# Mutations in a nanobody against a Rhodobacterales response regulator

The target is a response regulator receiver domain-containing protein from Rhodobacterales.

Target sequence: MIRLLHVEDDLDILEITLMALGISGEFEIKQCSSPEDALREVEQFGPDVLLLDLMMPGMSGDILLGKLRTIPSLATTTAIFMTARAQPHEIEALISKGAKDVIVKPFDALTLGDQVKAIFERA

Starting nanobody, numbered sequentially rather than by an antibody scheme: QVQLVESGGGLVQAGGSLRLSCAASGRSFSIFDFAWFRQAPGKEREFVAAVLVGGKALYADSVKGRFTISRDNAKNTVFLQMNSLKPEDTAVYYCAAMRFPYSESGKVNKTYWGQGTQVTVSS

In silico complex, binder last:
Amino acid sequence: MIRLLHVEDDLDILEITLMALGISGEFEIKQCSSPEDALREVEQFGPDVLLLDLMMPGMSGDILLGKLRTIPSLATTTAIFMTARAQPHEIEALISKGAKDVIVKPFDALTLGDQVKAIFERA
Amino acid sequence: QVQLVESGGGLVQAGGSLRLSCAASGRSFSIFDFAWFRQAPGKEREFVAAVLVGGKALYADSVKGRFTISRDNAKNTVFLQMNSLKPEDTAVYYCAAMRFPYSESGKVNKTYWGQGTQVTVSS
């Protein structure tokens, strides 16, 4: 089981993502509806993968990742951003901020789990 | 916390129809997302369809346009209407329920499974 922390403020996206990741059956999933909840809960959960929405009120996903990286156990945890913005320079900027990859919204609910697993397992 | 019992499977000729039911026992039926999965002999379990709390439906490409998932919150029952059945639809069909716990800090999402119902489509 791959332990996945999903951070997303949109309740519809939270629900659809939960179903999409559940389709693969390979994840133990924890969801937080705010960056603040994620910061409060992340160490106890101990994620293998951080799946972070980029555009959130109050704190963007890239700022959240920076804060999470100050936690020693998360210094190298696989991080994936979810974004509606997919221009190559935008994706490169996110990789340079410590993400392993980016998933562009809207995503395919039937393949999201396979996509996340492939990113996590990539050498 | 929820028990699921599938029914309505059977033998049917290609081009025919079946309606599967998934009866859920337990409190709070209305807060679960539900899905149908199927497993043919020698194959991995695959996603068929899902119905979310708000009624939005998702379908695998292989069944889109032929199958319809629905839920009846008053009867605590999920349905799968299967039309234009093909021999490749032959499988054990499983109902699954996924609790959506984003409002409860510290919880990990859990999937509940039924025992399955056999669908056999003869050519």
């Amino acid at each position: 089981m791959i332990r996945l922390l999903h951070v997303e403020d949109d309740l519809d996206i939270l629900e659809i993502t939960l179903m999409a990741l559940g389709i693969s059956g390979e994840f133990e999933i924890k969801q937080c509806s705010s960056p603040e909840d994620a910061l409060r809960e992340v160490e106890q959960f101990g994620p293998d993968v951080l799946l972070l929405d980029l555009m959130m009120p109050g704190m963007s996903g890239d700022i959240l990742l920076g804060k999470l990286r100050t936690i020693p156990s998360l210094a190298t945890t696989t991080a994936i951003f979810m974004t509606a913005r997919a221009q190559p320079h935008e994706i490169e900027a996110l990789i340079s901020k410590g993400a392993k990859d980016v998933i562009v919204k809207p995503f395919d609910a039937l393949t999201l789990g396979d996509q996340v697993k492939a990113i996590f397992e990539r050498a | 916390q929820v028990q699921l019992v599938e029914s309505g499977g059977g033998l049917v000729q290609a081009g025919g129809s079946l309606r599967l039911s998934c009866a859920a026992s337990g409190r709070s039926f209305s807060i679960f997302d539900f899905a149908w999965f199927r497993q043919a002999p020698g194959k991995e379990r695959e996603f068929v369809a899902a119905v979310l709390v708000g009624g939005k439906a998702l379908y695998a490409d292989s069944v889109k346009g032929r199958f319809t998932i629905s839920r009846d919150n008053a009867k605590n029952t999920v349905f799968l209407q299967m039309n234009s059945l093909k021999p490749e639809d032959t499988a054990v069909y499983y109902c699954a329920a996924m609790r959506f716990p984003y409002s409860e800090s510290g919880k990990v999402n859990k999937t509940y499974w039924g025992q399955g119902t056999q669908v056999t489509v003869s050519s």

All structures and binding outcomes here are computational predictions, not measurements.

## 1. Ser103Gly

The first candidate mutates the binder's CDR3 residue Ser103, which has no stable contact with the target. Ser103Gly is predicted to boost binding greatly and is carried forward as the parent sequence. Gly103 makes no stable contact either, and binder Phe100 loses target Leu14, so contacts do not explain the gain. Glycine may permit a more favorable loop conformation.

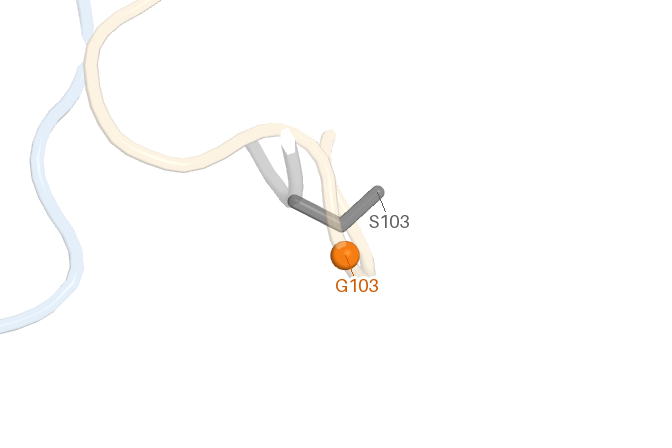
Ser103Gly, with the old residue gray and the new orange; target residues, otherwise blue, are too distant to appear. Each close-up shows one of several predicted models, with close polar atoms joined by dashes; only those that persist from model to model count as bonds in the text.

## 2. Asp33Arg/Phe100Tyr

In CDR1, Asp33 rests against target Met19 and the like-charged Glu15, while Phe100 in CDR3 contacts target Leu11 and Glu15. Predicted binding diminishes sharply, and the parent sequence stands. The candidate has no reliable bound structure. Arginine could complement Glu15 in charge, but its bulk or the tyrosine hydroxyl may fit poorly.

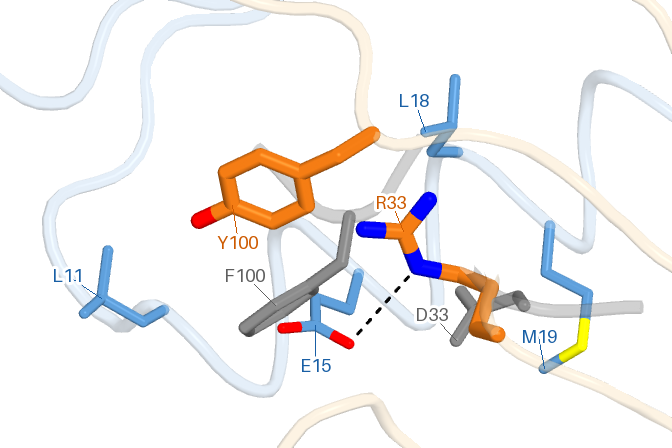
Asp33Arg/Phe100Tyr beside target Leu11, Glu15, Leu18 and Met19.

## 3. Tyr102Pro/Gly106Asp

Within CDR3, Tyr102 lies against target Leu11, and the Gly106 backbone hydrogen-bonds to target Lys30 and Gln31. The pair is predicted to diminish binding greatly. Pro102 only grazes Gln31, Asp106 scarcely reaches Lys30, and binder Ser105 loses its hydrogen bonds to target Ser33 and Asp37. Both mutations restrict the backbone, so either could distort the loop.

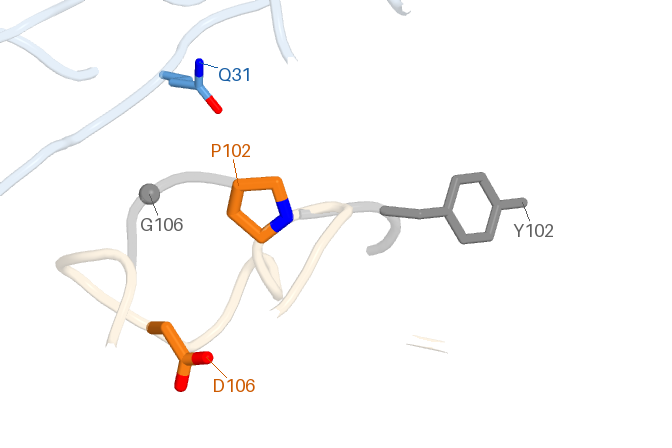
Tyr102Pro/Gly106Asp near target Gln31, with the parent binder overlaid on the new pose.

## 4. Val108Pro

Val108 in CDR3 sits against target Glu28, Lys30 and Phe45. Proline here strongly diminishes predicted binding and is not retained. Pro108 keeps only the Lys30 contact, suggesting that in this sequence its ring covers the patch less well than valine.

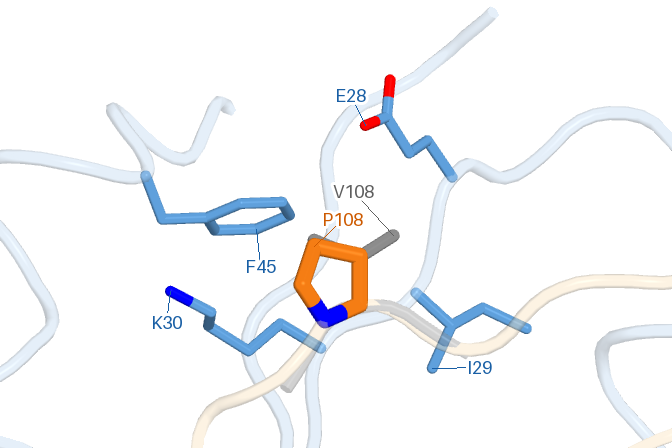
Val108Pro with target Glu28, Ile29, Lys30 and Phe45.

## 5. Asp33His/Ser105Leu

Binder Asp33 contacts target Glu15 and Met19, and Ser105 in CDR3 hydrogen-bonds to target Ser33 and Asp37. Binding is predicted to diminish substantially, and the complex cannot be modelled with confidence. Leucine lacks serine's hydrogen-bonding hydroxyl, a plausible cost that cannot be separated from the effect of histidine.

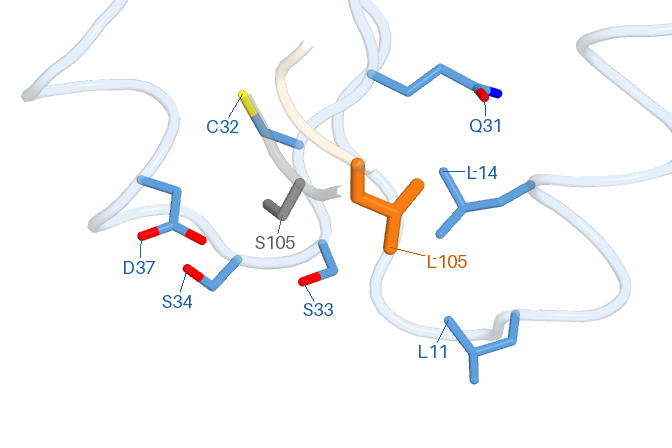
Ser105Leu among target residues including Gln31, Ser33 and Asp37.

## 6. Ala50Phe/Lys56Glu

Both mutations fall in CDR2, where Ala50 touches target Met19 and Lys56 has no lasting target contact. This candidate is predicted to boost binding and becomes the parent sequence. Phe50 spans target Ile16, Met19 and Ile23, Glu56 stays uninvolved, and binder Leu58 gains contact with target Leu110. The aromatic ring probably covers this hydrophobic helix face better than a methyl group, although neither mutation is tested alone.

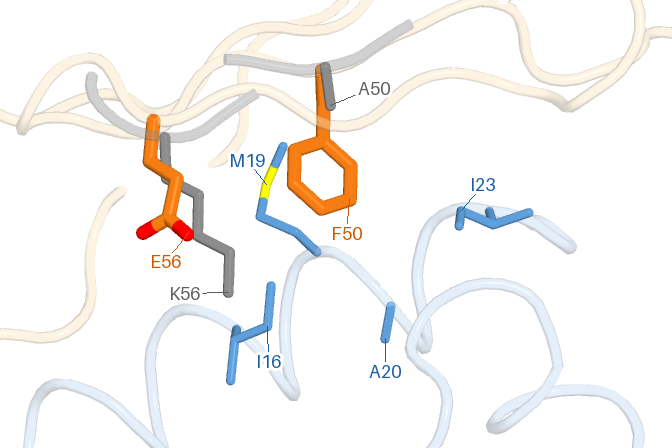
Ala50Phe/Lys56Glu with target Ile16, Met19, Ala20 and Ile23.

## 7. Pro101Ile

Pro101 in CDR3 nestles against target Leu14 and Glu15. Isoleucine is predicted to diminish binding markedly. No dependable pose emerges, but the larger, branched side chain may crowd the target helix.

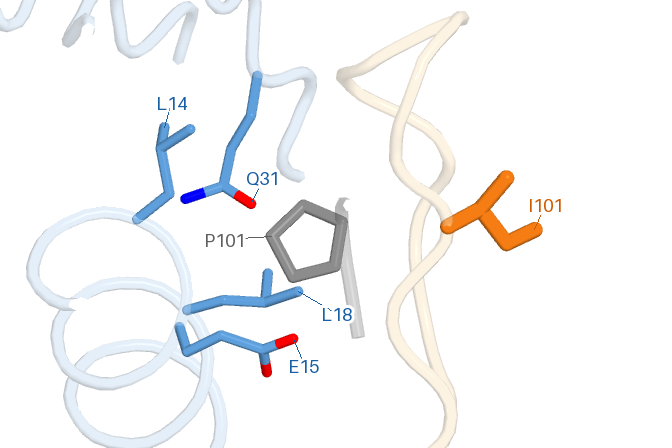
Pro101Ile near target Leu14, Glu15, Leu18 and Gln31.

## 8. Phe50Val/Tyr102Phe

Binder Phe50 covers target Ile16, Met19 and Ile23, and binder Tyr102 meets target Leu11. Together, the mutations greatly diminish predicted binding, leaving the binder's placement uncertain. Valine may be too short to span the hydrophobic patch, though losing the tyrosine hydroxyl could also matter.

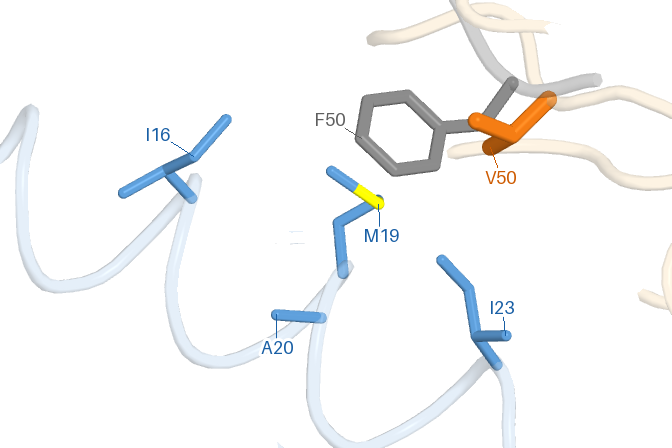
Phe50Val facing target Ile16, Met19, Ala20 and Ile23.

## 9. Gly106Ala

This mutation adds a methyl group to binder Gly106, whose backbone hydrogen-bonds to target Lys30 and Gln31. Predicted binding diminishes steeply, with no trustworthy complex to inspect. The loop may need glycine's small size or backbone freedom beside this target strand, which also fits the result of candidate 3.

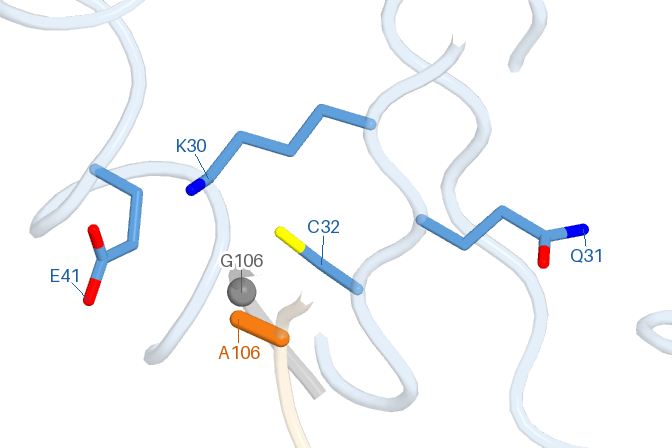
Gly106Ala beside target Lys30, Gln31, Cys32 and Glu41.

## 10. Tyr102Val/Lys107Glu

In CDR3, Tyr102 contacts target Leu11, while Lys107 only brushes target Ile29, Lys30 and Gln31. The candidate is predicted to diminish binding greatly. Val102 lies against Gln31 instead of Leu11, and Glu107 just reaches Lys30. Binder Phe100 gains target Leu14, but binder Ser105 loses a hydrogen bond to target Ser33. Either mutation may be shifting the loop unfavorably.

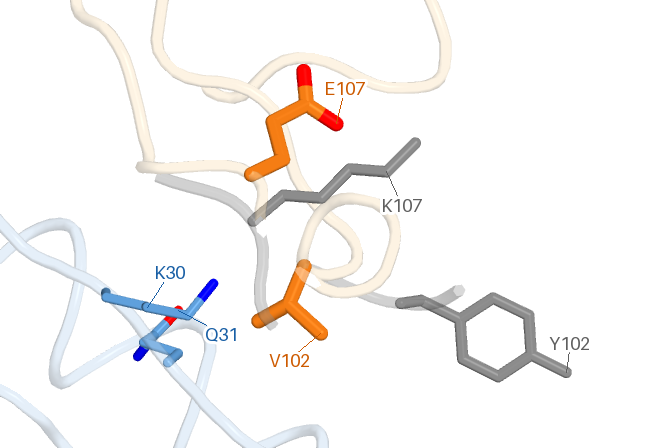
Tyr102Val/Lys107Glu near target Lys30 and Gln31, with the parent binder overlaid on the new pose.

## 11. Asp33Ser/Val108Pro

Binder Asp33 still abuts target Met19 and the negatively charged Glu15, and binder Val108 contacts target Glu28, Lys30 and Phe45. The combination is predicted to boost binding, and both mutations enter the parent sequence.

Binder Ser33 hydrogen-bonds to Glu15 and keeps Met19, while Pro108 rests on Glu28 and Phe45. Binder Val53 gains packing against Glu15, and the binder's Glu104 backbone bonds to Lys30. Binder Ser105 trades its hydrogen bonds with target Ser33 and Asp37 for target Glu41.

Replacing charge repulsion with a hydrogen bond is a likely benefit, but Asp33Ser is never isolated. Because Val108Pro alone fares poorly in an earlier parent, proline may either depend on its context or carry a cost that is outweighed here.

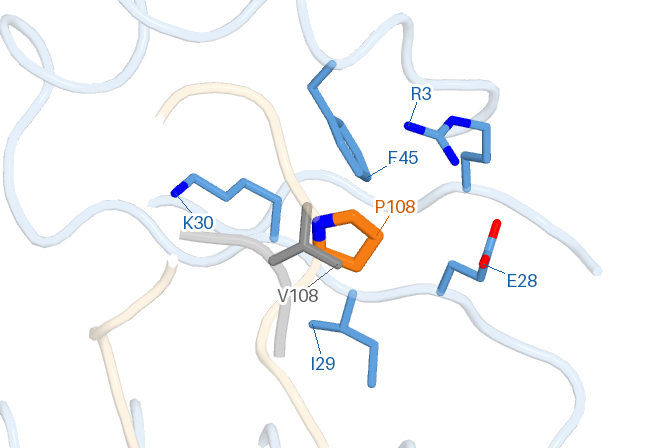
Val108Pro with target Arg3, Glu28, Ile29, Lys30 and Phe45.

## 12. Ser33Trp/Phe100Leu

Binder Ser33 bonds to target Glu15 and touches Met19, while binder Phe100 lies on target Leu11 and Glu15. These mutations are predicted to diminish binding severely, and no convincing pose results. Tryptophan may overfill the space beside the helix, while leucine gives up an aromatic surface.

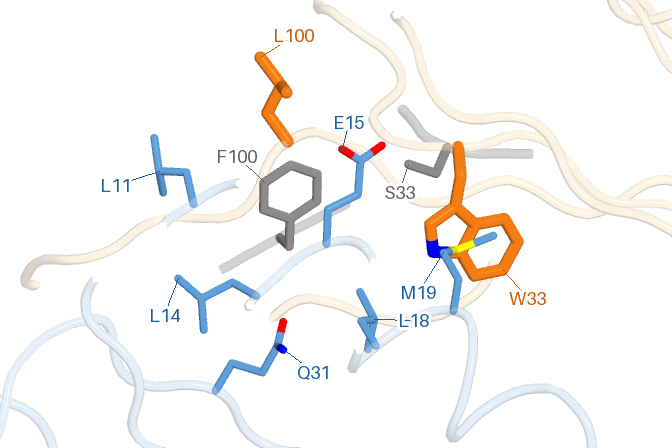
Ser33Trp/Phe100Leu overlaid on the parent's pose, near target residues including Leu11, Glu15 and Met19.

## 13. Pro101Ala

Binder Pro101 now contacts target Leu11 and Leu14. With alanine, predicted binding is essentially unchanged, and the parent sequence keeps proline. Ala101 merely skims target Gln31. Taken with Pro101Ile, this suggests that compactness matters more here than proline's ring or its contacts.

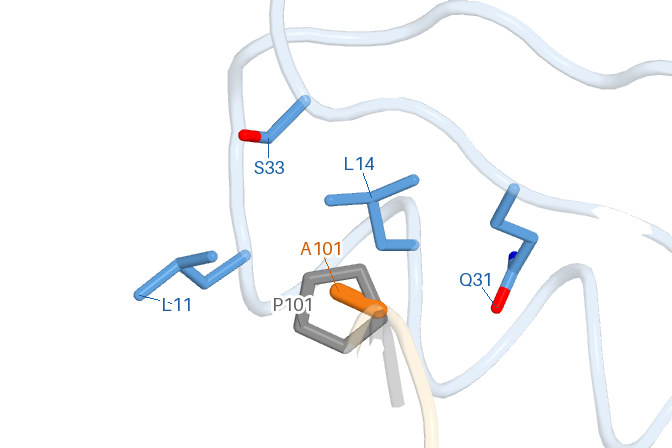
Pro101Ala with target Leu11, Leu14, Gln31 and Ser33.

## 14. Ser33Val

Valine replaces binder Ser33, which hydrogen-bonds to target Glu15 and adjoins Met19. The mutation is predicted to diminish binding strongly. Val33 touches Glu15 without the hydrogen bond and loses Met19. Binder Leu52 also loses target Ile16, and binder Asn109 loses its bond to the target Gln31 backbone. The site appears to favor a side chain that is polar as well as small.

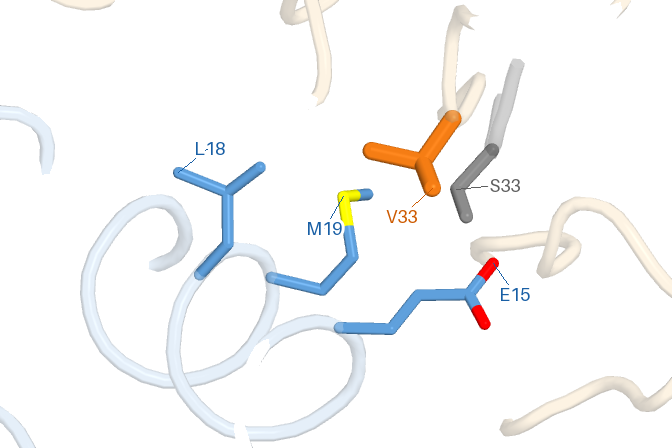
Ser33Val beside target Glu15, Leu18 and Met19.

## 15. Gly103Asp

Binder Gly103 makes only glancing contact with target Lys30. Aspartate greatly diminishes predicted binding. Asp103 finds no stable partner, and contacts disappear between binder Phe37 and target Ile23, binder Phe100 and target Glu15, and binder Ser105 and target Glu41. As with the original serine, a side chain here may hinder the preferred loop shape.

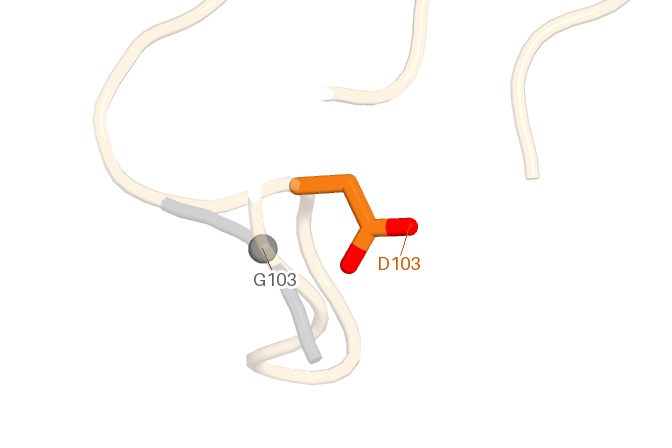
Gly103Asp, with the parent binder overlaid on the new pose and no target residue near enough to draw.

## 16. Phe100Met/Pro108Glu

In CDR3, Phe100 contacts target Leu11 and Glu15, and Pro108 contacts target Glu28 and Phe45. Binding is predicted to diminish sharply. Met100 lies against target Leu14, Glu15 and Leu18, while binder Tyr102 regains Leu11. Glu108 retains proline's contacts and forms a salt bridge with target Arg3, but sits near the like-charged Glu28. Binder Glu104 and Ser105 lose their hydrogen bonds to target Lys30 and Glu41, respectively. Repulsion and loop rearrangement may outweigh the salt bridge, though either mutation could be responsible.

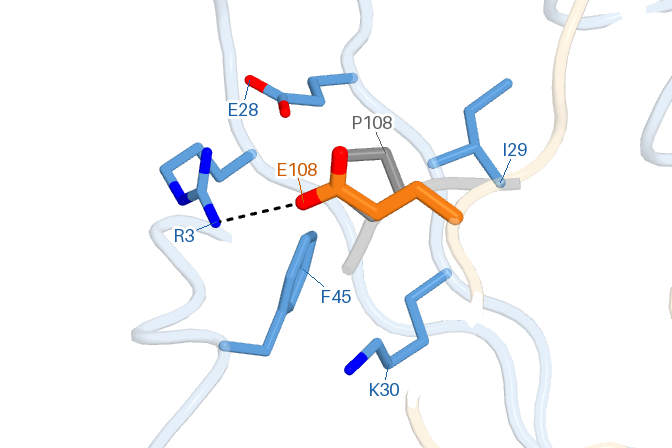
Pro108Glu among target Arg3, Glu28, Ile29, Lys30 and Phe45.

## Final design and interface preferences

The best design is candidate 11, carrying Asp33Ser/Ala50Phe/Lys56Glu/Ser103Gly/Val108Pro. Its interface is confidently modelled, and the mutations together are predicted to boost binding greatly over the start.

Final sequence: QVQLVESGGGLVQAGGSLRLSCAASGRSFSIFSFAWFRQAPGKEREFVAFVLVGGEALYADSVKGRFTISRDNAKNTVFLQMNSLKPEDTAVYYCAAMRFPYGESGKPNKTYWGQGTQVTVSS

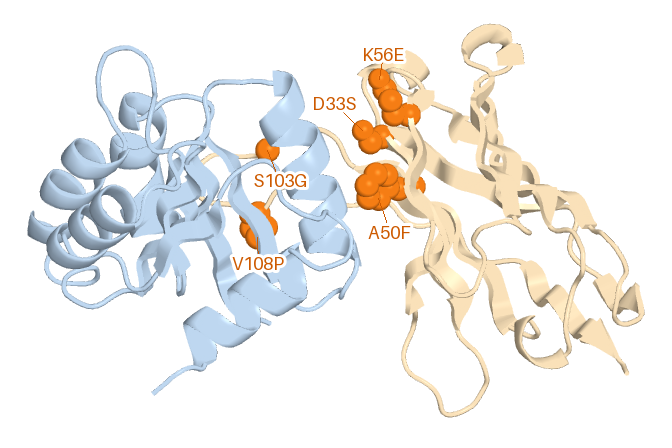
The final complex, with the target pale blue, the binder pale orange and side chains differing from the start as orange spheres.

The predictions favor broad hydrophobic coverage of the target's helical face. Binder Phe37, Phe47, Phe50, Leu52 and Met98 together cover target Ile16, Leu18, Met19 and Ile23, while binder Leu58 reaches target Ala109 and Leu110. Binder Phe100 and a compact residue at 101 sit near target Leu11. Target Glu15 is best matched by neutral hydrogen-bond donors, here binder Ser33 and the Val53 backbone.

In CDR3, the favored pattern is glycine at 103 and 106, with polar Ser105 bonding to target Glu41 and Asn109 to target Ile29 and Gln31. A nonpolar residue at binder position 108 covers target Glu28 and Phe45, although proline is favored only in combination.

The predictions argue against bulky or hydrophobic residues at binder position 33, a large branched residue at 101, and side chains at 103 or 106. Less certainly, because the evidence comes from paired mutations, they disfavor shrinking Phe50, replacing Phe100 or Tyr102, and placing acidic groups beside target Glu15 or Glu28.